# A nanobody against 4198_t:CDS:1: replacements and their predicted effects

The target is 4198_t:CDS:1, a protein from the fungus *Acaulospora morrowiae*.

Target sequence: MEILDTRERLEEATSDEEAKIIQNESEARIERIIKKLSIAFKSKDLSRAKELTVKLQYWYNIRKAAVEWFPGKRAEIQH

Starting nanobody: DVQLQASGGGSVQAGGSLRLSCVASQNISSNHFGGWYRQVPGSQRERVALIYRESTVYAGSVEGRFTISRDNAKNSIYLQMNNLKPEDSAVYYCRASIGRSYWGQGTQVTVSS

In silico complex, binder last:
């Protein structure tokens, strides 16, 4: 839920500042997930580790999209 | 330039079903954000359903009745609408992020009592 809400917010961003906020949120979630993933591996909870890895991929992709965001990006990406 | 062509709207009686299609002029993958939105005259456009990778989310008013899906081979995003109600009447717009954000032209859905 939070993943799709955040991804939609990035789609609606109209300024570098809005995109930076989403980048920062994504980075914070990535850090928390990495800590939880370490715990899951140490406790050998592989089902939890798989869930966390999938979430990590989603947040990494959102972070990447936020880092690459700018108002004119859409026109220049049409190549 | 990417174009999204929305279609599948029409008139139907309450309780009926419709399937909306949104065809992109370029390839779509699971890494592309997509969705359906709707707008009634005089109101803001509202979220109906979103899809991103394997995740979906729905507006509460349509959950259990509508299903969003993607067929990458056909460059399409679909909205299956079941058990339609008069309050579902609106212009439905698809949206896809393919390098940038694109909107379809809209397709009218009219549900009569």
């Amino acid at each position: 839920m939070e993943i799709l809400d955040t991804r939609e917010r990035l789609e609606e961003a109209t300024s570098d500042e809005e995109a930076k906020i989403i980048q920062n949120e994504s980075e914070a979630r990535i850090e928390r997930i990495i800590k939880k993933l370490s715990i899951a591996f140490k406790s050998k909870d592989l089902s939890r580790a798989k869930e966390l890895t999938v979430k990590l991929q989603y947040w990494y992709n959102i972070r990447k999209a936020a880092v690459e965001w700018f108002p004119g990006k859409r026109a220049e990406i049409q190549h | 330039d990417v174009q999204l062509q929305a279609s599948g709207g029409g008139s139907v009686q309450a309780g009926g079903s419709l399937r909306l299609s949104c065809v992109a002029s370029q390839n779509i993958s699971s890494n592309h954000f997509g969705g359906w939105y709707r707008q009634v005259p005089g109101s803001q456009r509202e979220r109906v359903a979103l899809i991103y990778r394997e995740s979906t989310v729905y507006a509460g008013s349509v959950e259990g009745r509508f299903t969003i899906s993607r067929d990458n081979a056909k460059n399409s995003i679909y909205l299956q609408m079941n058990n339609l109600k008069p309050e579902d009447s609106a212009v439905y717009y698809c949206r896809a992020s393919i390098g940038r954000s694109y909107w379809g032209q809209g397709t009218q859905v009219t549900v009569s009592s």

Everything below, structures and outcomes alike, comes from computer prediction, and no experiment has tested it. Residues are numbered sequentially along each chain shown, not by an antibody scheme.

## R53Y

In the starting design, R53 of the binder sits in CDR2 and lies against the target's Y58. What happens if this long, charged side chain becomes an aromatic one, tyrosine?

The variant is a better predicted binder, so Y53 is carried forward. Y53 still rests on target Y58 and now reaches N61 as well. Nearby, binder Y52 loses its contact with Y58, and S55 loses one of its hydrogen bonds to the same residue. A likely reason for the net gain is that a broad, uncharged side chain covers this patch of the target better than arginine does.

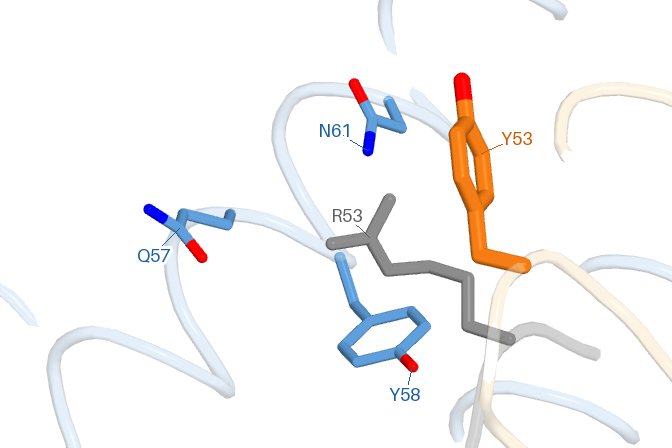
R53Y in close-up, with the old side chain in gray, the new one in orange and target residues Q57, Y58 and N61 in blue. The close-ups each come from a single predicted structure, whose polar contacts are dashed; the description keeps to bonds found in a majority of the models.

## F33P and V57L

Two binder residues change together. F33, in CDR1, packs against target R7, E8 and E11; V57, at the end of CDR2, covers M1 and L4. How does the design respond to proline at 33 and leucine at 57?

Computed binding goes down sharply, and the best design so far keeps F33 and V57. The model finds no placement of this variant that it trusts, so there are no new contacts to compare. V57L is a mild change between two hydrophobic residues, while F33P gives up a large aromatic ring. That makes F33P the likelier cause, though the pair does not prove it.

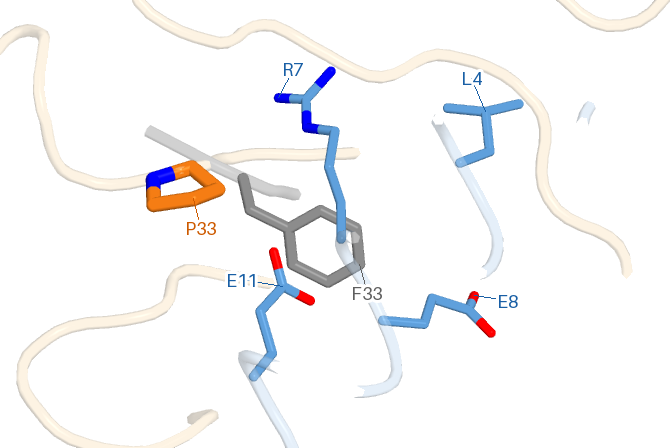
F33P in close-up, with target residues L4, R7, E8 and E11.

## Y53L

Y53 now touches target Y58 and N61 from CDR2. Does the position need an aromatic ring, or will leucine, which is greasy but not aromatic, serve as well?

Predicted binding is essentially unchanged, and Y53 stays in the best design so far. L53 touches the same two target residues, while S55 of the binder loses a backbone hydrogen bond to Y58. The near tie suggests that hydrophobic cover matters more here than aromaticity.

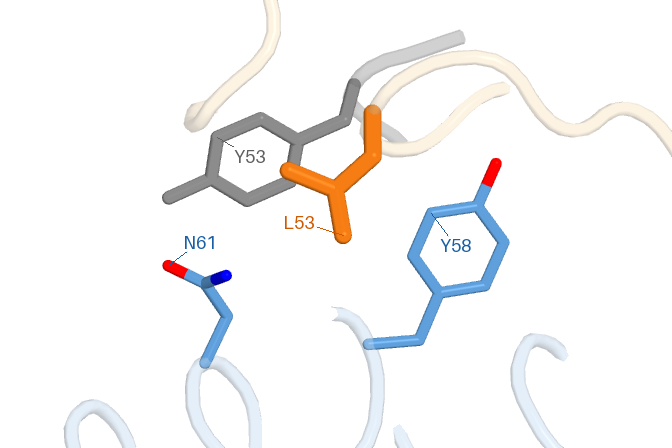
Y53L in close-up, with target residues Y58 and N61.

## Y52G and S101E

Y52, in CDR2, packs against target L4, R7 and I62. S101, in CDR3, hydrogen-bonds to E11, touches E11 and R74, and pairs backbone to backbone with K73. What follows when the first becomes glycine and the second glutamate?

The variant is a far poorer predicted binder, and neither replacement is kept. It has no reliably predicted placement on the target. Both changes look costly: glycine has no side chain to cover L4, and E101 would bring a negative charge near the target's E11. The variant cannot say which matters more.

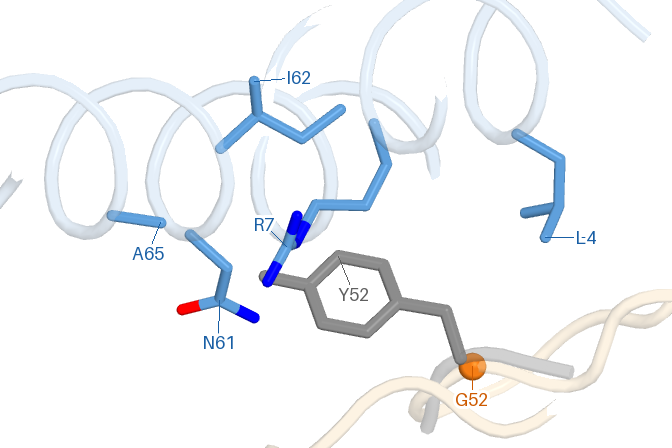
Y52G in close-up, with the variant laid onto the earlier design's pose and target residues L4, R7, N61, I62 and A65.

## Y53N

Position 53 comes up again, this time alone. Y53 still covers target Y58 and N61. Can asparagine, which is smaller and polar, take its place?

This single replacement brings a large predicted loss, and Y53 remains. The model no longer settles on a convincing complex. Since leucine does about as well as tyrosine here, the likely problem is that asparagine offers too little hydrophobic surface.

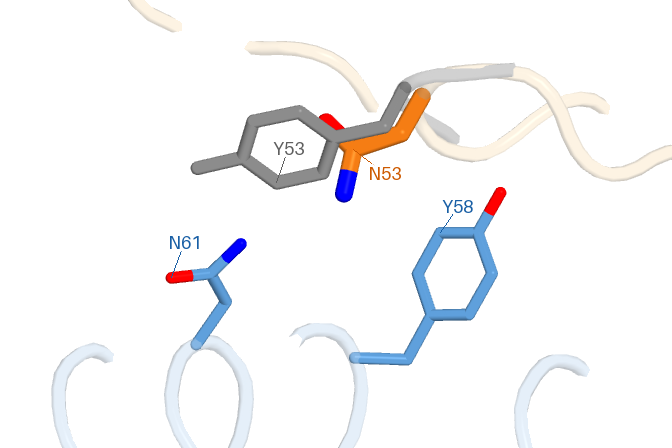
Y53N in close-up, with target residues Y58 and N61.

## S55L and S101G

S55, in CDR2, touches target Y58 and forms a backbone hydrogen bond to it. S101, in CDR3, has the contacts with E11, K73 and R74 described above. What if S55 becomes leucine while S101 loses its side chain altogether?

The variant is predicted to boost binding, and both replacements are carried forward. L55 now spreads over target M1, I3, L4 and Y58. G101 gives up the contacts with E11 and R74 but keeps its backbone pairing with K73. Binder E54 also gains a hydrogen bond to Y58 through its side chain. The new hydrophobic cover from L55 is a plausible source of the gain, but the two replacements were not tested apart.

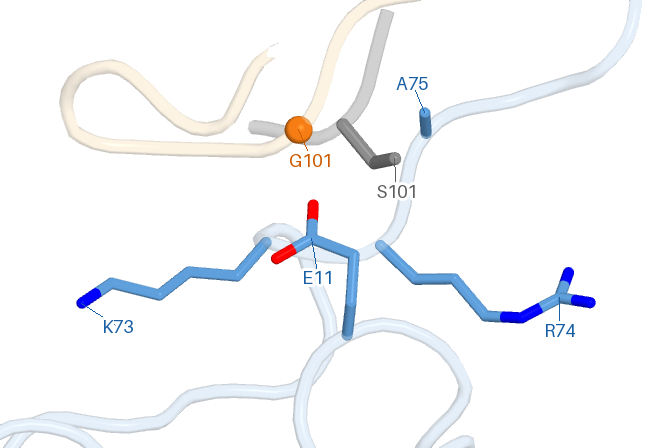
S101G in close-up, with target residues E11, K73, R74 and A75.

## F33V, L50T, Y52L and Y53N

Four residues change at once. F33 touches target L4, R7, E8 and E11; L50, in CDR2, lies against E8; Y52 covers L4, R7 and I62; Y53 packs against Y58 and N61 and hydrogen-bonds to N61. Can the interface absorb valine, threonine, leucine and asparagine at these positions?

Computed binding falls steeply, so all four original residues stay. No trustworthy placement emerges. Y53N was already very costly by itself in an earlier background, which may be enough to explain the result. The other three replacements therefore cannot be judged from this variant.

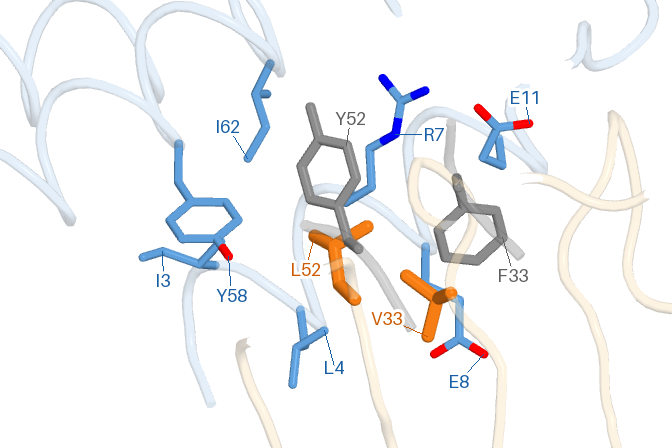
Y52L and F33V in close-up, with target residues I3, L4, R7, E8, E11, Y58 and I62.

## S30D, G34L, Y52L and V57L

S30 and G34, both in CDR1, make no steady contact with the target. Y52 packs against L4, R7 and I62, and V57 against M1 and L4. What do aspartate, leucine, leucine and leucine do at these four positions?

There is a predicted gain, and all four replacements join the best design so far. L52 keeps its hold on target L4 and trades R7 and I62 for N61. L57 touches the same residues as V57 did, and positions 30 and 34 still touch nothing steadily. Elsewhere on the binder, the backbone of N31 gains a hydrogen bond to N61, R47 packs against E8 and L50 reaches L4, while R100 loses a hydrogen bond to the backbone of R74. The contacts do not show which replacement brings the benefit.

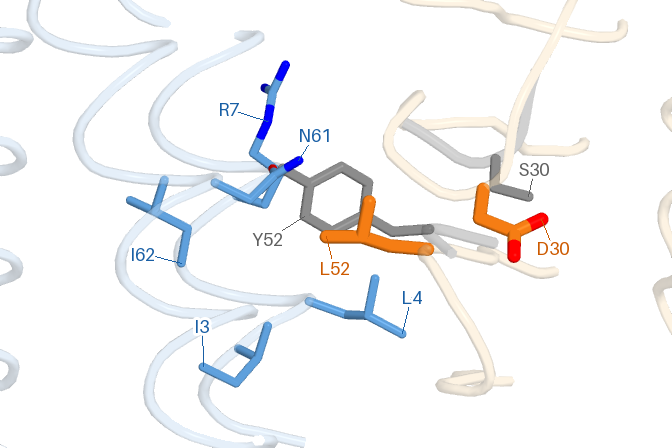
Y52L and S30D in close-up, with target residues I3, L4, R7, N61 and I62.

## N31V, L50F, L55F and G101A

N31 holds target N61 through its backbone. L50 packs against L4 and E8, L55 covers M1, I3, L4 and Y58, and G101 pairs with K73 through its backbone. Is there room for valine, two phenylalanines and alanine?

Predicted binding is greatly reduced, and the best design so far stands. The model cannot place the variant with confidence. Every new side chain but the valine is bulkier than the one it replaces, so crowding is a reasonable suspicion, but no single replacement can be blamed.

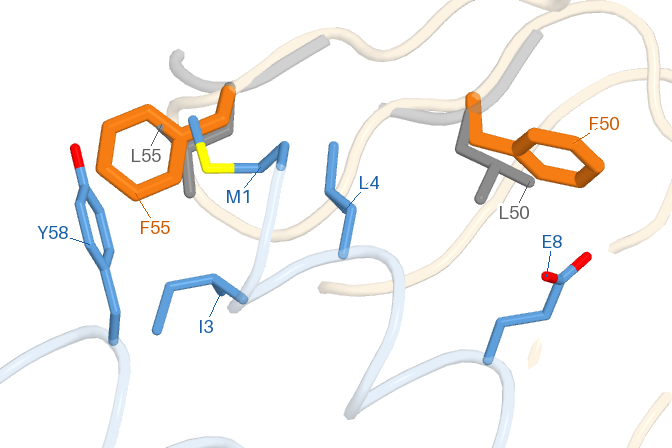
L55F and L50F in close-up, with the variant laid onto the earlier design's pose and target residues M1, I3, L4, E8 and Y58.

## L52Y, L55S, L57V and G101E

Three of these replacements restore residues of the starting design: Y52, S55 and V57. The leucines they replace cover target L4 and N61 (L52), M1, I3, L4 and Y58 (L55), and M1 and L4 (L57). The fourth puts glutamate at 101, where G101 pairs with K73. How does this mixture fare?

It is a much poorer predicted binder, and nothing is carried forward. Again there is no dependable placement. L55S removes hydrophobic cover and G101E adds a negative charge near target E11; either could contribute, and the variant does not separate them.

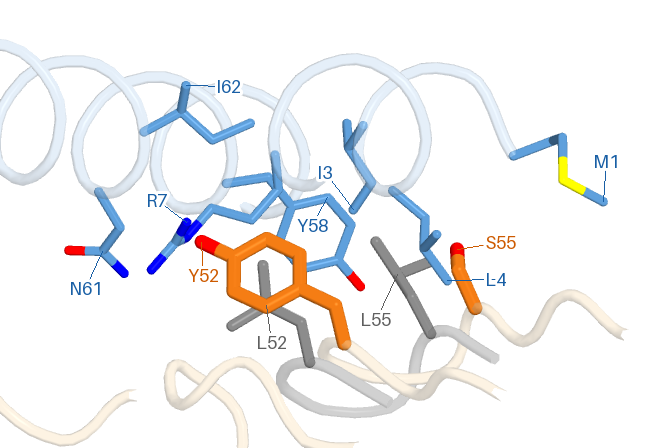
L52Y and L55S in close-up, with target residues M1, I3, L4, R7, Y58, N61 and I62.

## Y53R, S97G, G101A and Y102S

Y53 now touches target Q57, Y58 and N61, with a hydrogen bond to N61. In CDR3, S97 hydrogen-bonds to R7 and E11, G101 pairs with K73, and Y102 only grazes A75. What becomes of binding with arginine, glycine, alanine and serine here?

A large predicted loss follows, and the four original residues remain. The model offers no confident complex. Glycine at 97 has no side chain with which to replace the serine's hydrogen bonds, which may be part of the cost, but the other changes are tangled up with it.

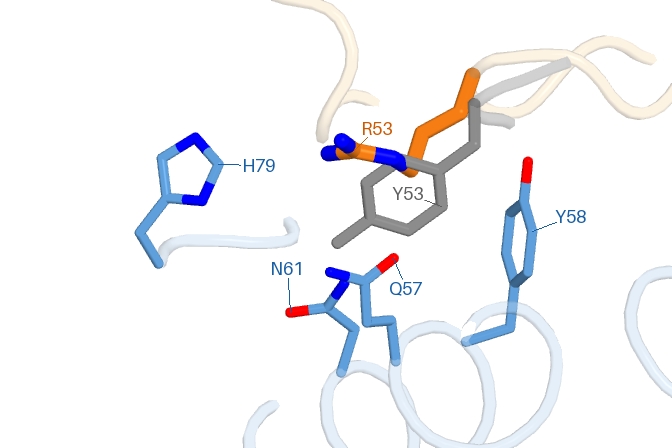
Y53R in close-up, with target residues Q57, Y58, N61 and H79.

## L50E and Y53D

L50 rests on target L4 and E8, and Y53 on Q57, Y58 and N61. Both are CDR2 residues, and both now become acidic. Does this face of the target accept negative charge?

The variant is predicted to diminish binding severely, so L50 and Y53 are kept. No reliable placement is found. E50 would set a negative charge close to the target's own E8, a likely source of repulsion, though Y53D may do harm of its own.

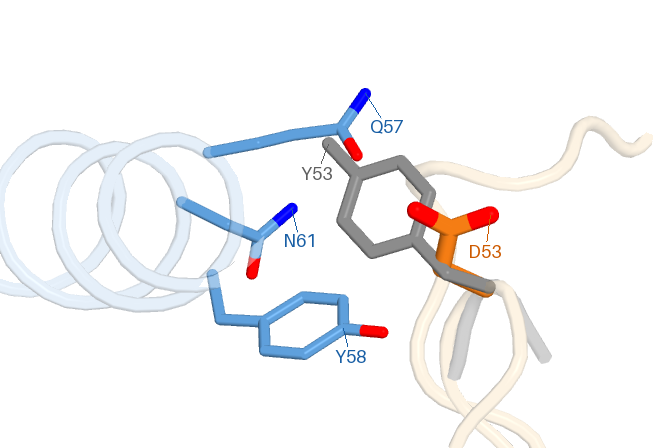
Y53D in close-up, with the variant laid onto the earlier design's pose and target residues Q57, Y58 and N61.

## L52F

L52 touches target L4 and N61. Phenylalanine is also hydrophobic, but larger. Does the extra size help when this is the only change?

Computed binding drops heavily, and L52 stays. This time the model does give contacts: F52 reaches I3, L4 and I62, but it loses N61. The backbone hydrogen bond from binder N31 to N61 disappears too, L50 no longer touches L4, and R95 shifts its salt bridge from E12 to E11. It seems that the larger ring gains its own contacts at its neighbors' expense.

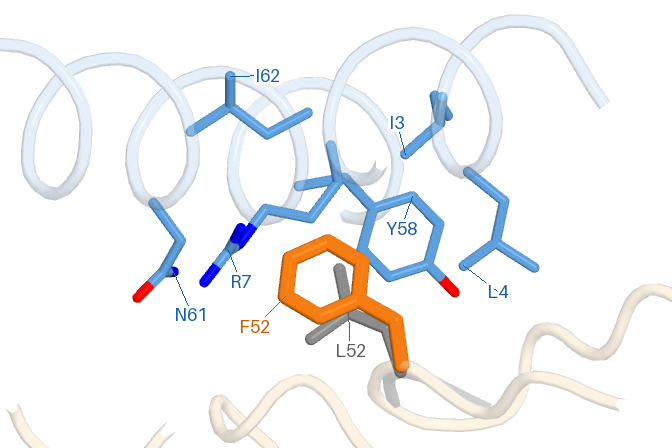
L52F in close-up, with target residues I3, L4, R7, Y58, N61 and I62.

## L52Y, Y53R, L55S and G101E

L52, Y53 and L55 form a run of CDR2 contacts over target L4, Y58, N61 and their neighbors, while G101 pairs with K73. What if tyrosine, arginine, serine and glutamate replace them?

Predicted binding is far weaker, and the best design so far is unchanged. The variant has no credible placement. Hydrophobic cover shrinks at 55 and charge arrives at 53 and 101, a combination that plausibly suits this surface poorly, with the shares unknown.

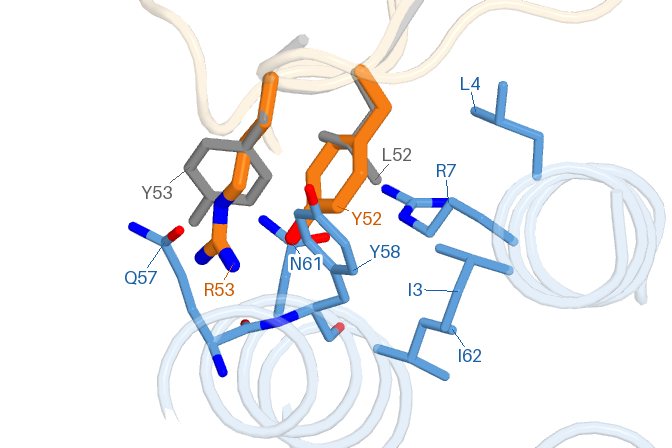
Y53R and L52Y in close-up, with the variant laid onto the earlier design's pose and target residues I3, L4, R7, Q57, Y58, N61 and I62.

## Y53F and L55P

Y53 covers target Q57, Y58 and N61 and hydrogen-bonds to N61; L55 covers M1, I3, L4 and Y58. Phenylalanine keeps the ring at 53 without its hydroxyl, and proline takes over at 55. Is that enough?

The variant is a far poorer predicted binder, and both original residues stay. No firm complex is predicted. Proline's smaller side chain offers less cover than leucine's, which may matter, but the lost hydroxyl at 53 cannot be ruled out.

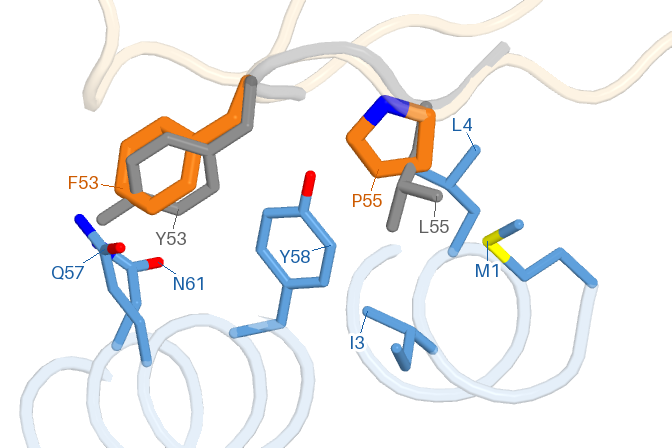
Y53F and L55P in close-up, with target residues M1, I3, L4, Q57, Y58 and N61.

## L50G and Y102H

L50 packs against target L4 and E8, while Y102 sits at the edge of the interface, near A75. What do glycine and histidine do in their places?

Computed binding goes down by a wide margin, and neither replacement is kept. The model again fails to settle on a placement. Losing the leucine side chain from the center of the CDR2 contacts is the likelier cause, given how little Y102 touches, but the two were not tested separately.

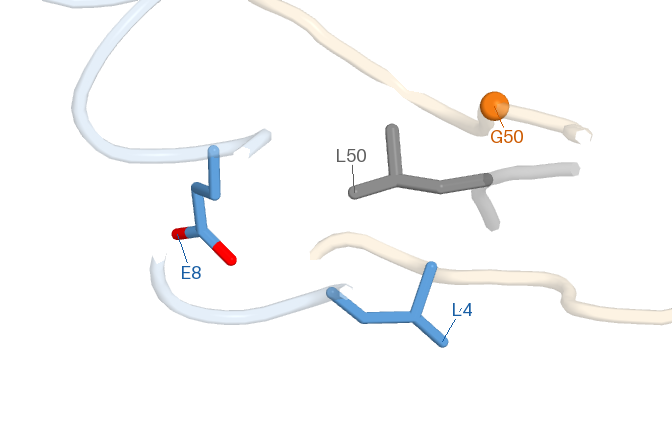
L50G in close-up, with target residues L4 and E8.

## The best design overall

The strongest predicted binder is the variant that brought in S30D, G34L, Y52L and V57L on top of R53Y, S55L and S101G. It is predicted to bind far better than the starting design.

Final nanobody: DVQLQASGGGSVQAGGSLRLSCVASQNISDNHFLGWYRQVPGSQRERVALILYELTLYAGSVEGRFTISRDNAKNSIYLQMNNLKPEDSAVYYCRASIGRGYWGQGTQVTVSS

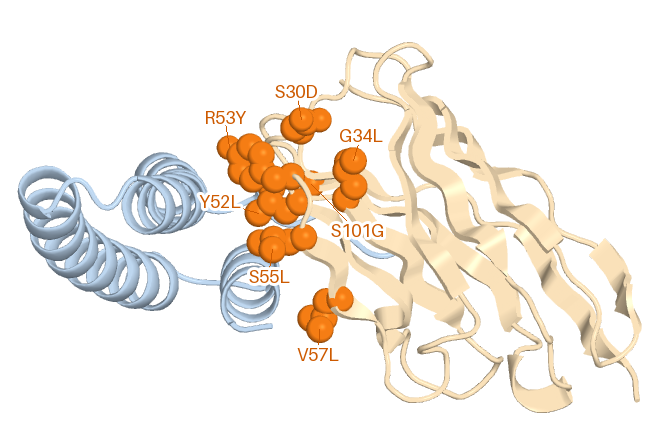
The whole final complex, with the target in pale blue, the binder in pale orange and the side chains that differ from the start as orange spheres.

## What this target wants from a binder

The predictions favor a hydrophobic CDR2 laid over the target's M1, I3, L4 and Y58. In the final design, binder residues L50, L52, L55 and L57 supply most of that cover, and Y53 extends it to Q57 and N61.

Position 53 has the clearest evidence. Tyrosine beats arginine, leucine roughly equals tyrosine, and asparagine alone is very costly. Position 52 is particular about shape: leucine arrived with a gain, but phenylalanine alone brings a large loss. Leucine at 55 also came with a gain, and every variant that removed it did badly, always in company with other changes. At 57, valine and leucine both appear in good designs. At 50, threonine, phenylalanine, glutamate and glycine appear only in poor variants, so leucine is the safer choice, though none was tested alone.

Around this greasy patch the target is charged, and the binder answers with polar groups. R47 pairs with D5 and E8, R95 with E12, Y37 hydrogen-bonds to E8, and S97 to R7 and E11. R47, R95 and Y37 were never varied, so their value is inferred from contacts alone. F33 covers L4, R7, E8 and E11, and both variants that replaced it did badly, again alongside other changes.

At 101, serine and glycine both appear in good designs, while glutamate and alanine appear only in poor ones. The predictions favor avoiding new acidic side chains near the target's E8 and E11, small or polar residues at 53, and extra bulk at 52. Where replacements were made together, these remain leads to test one at a time.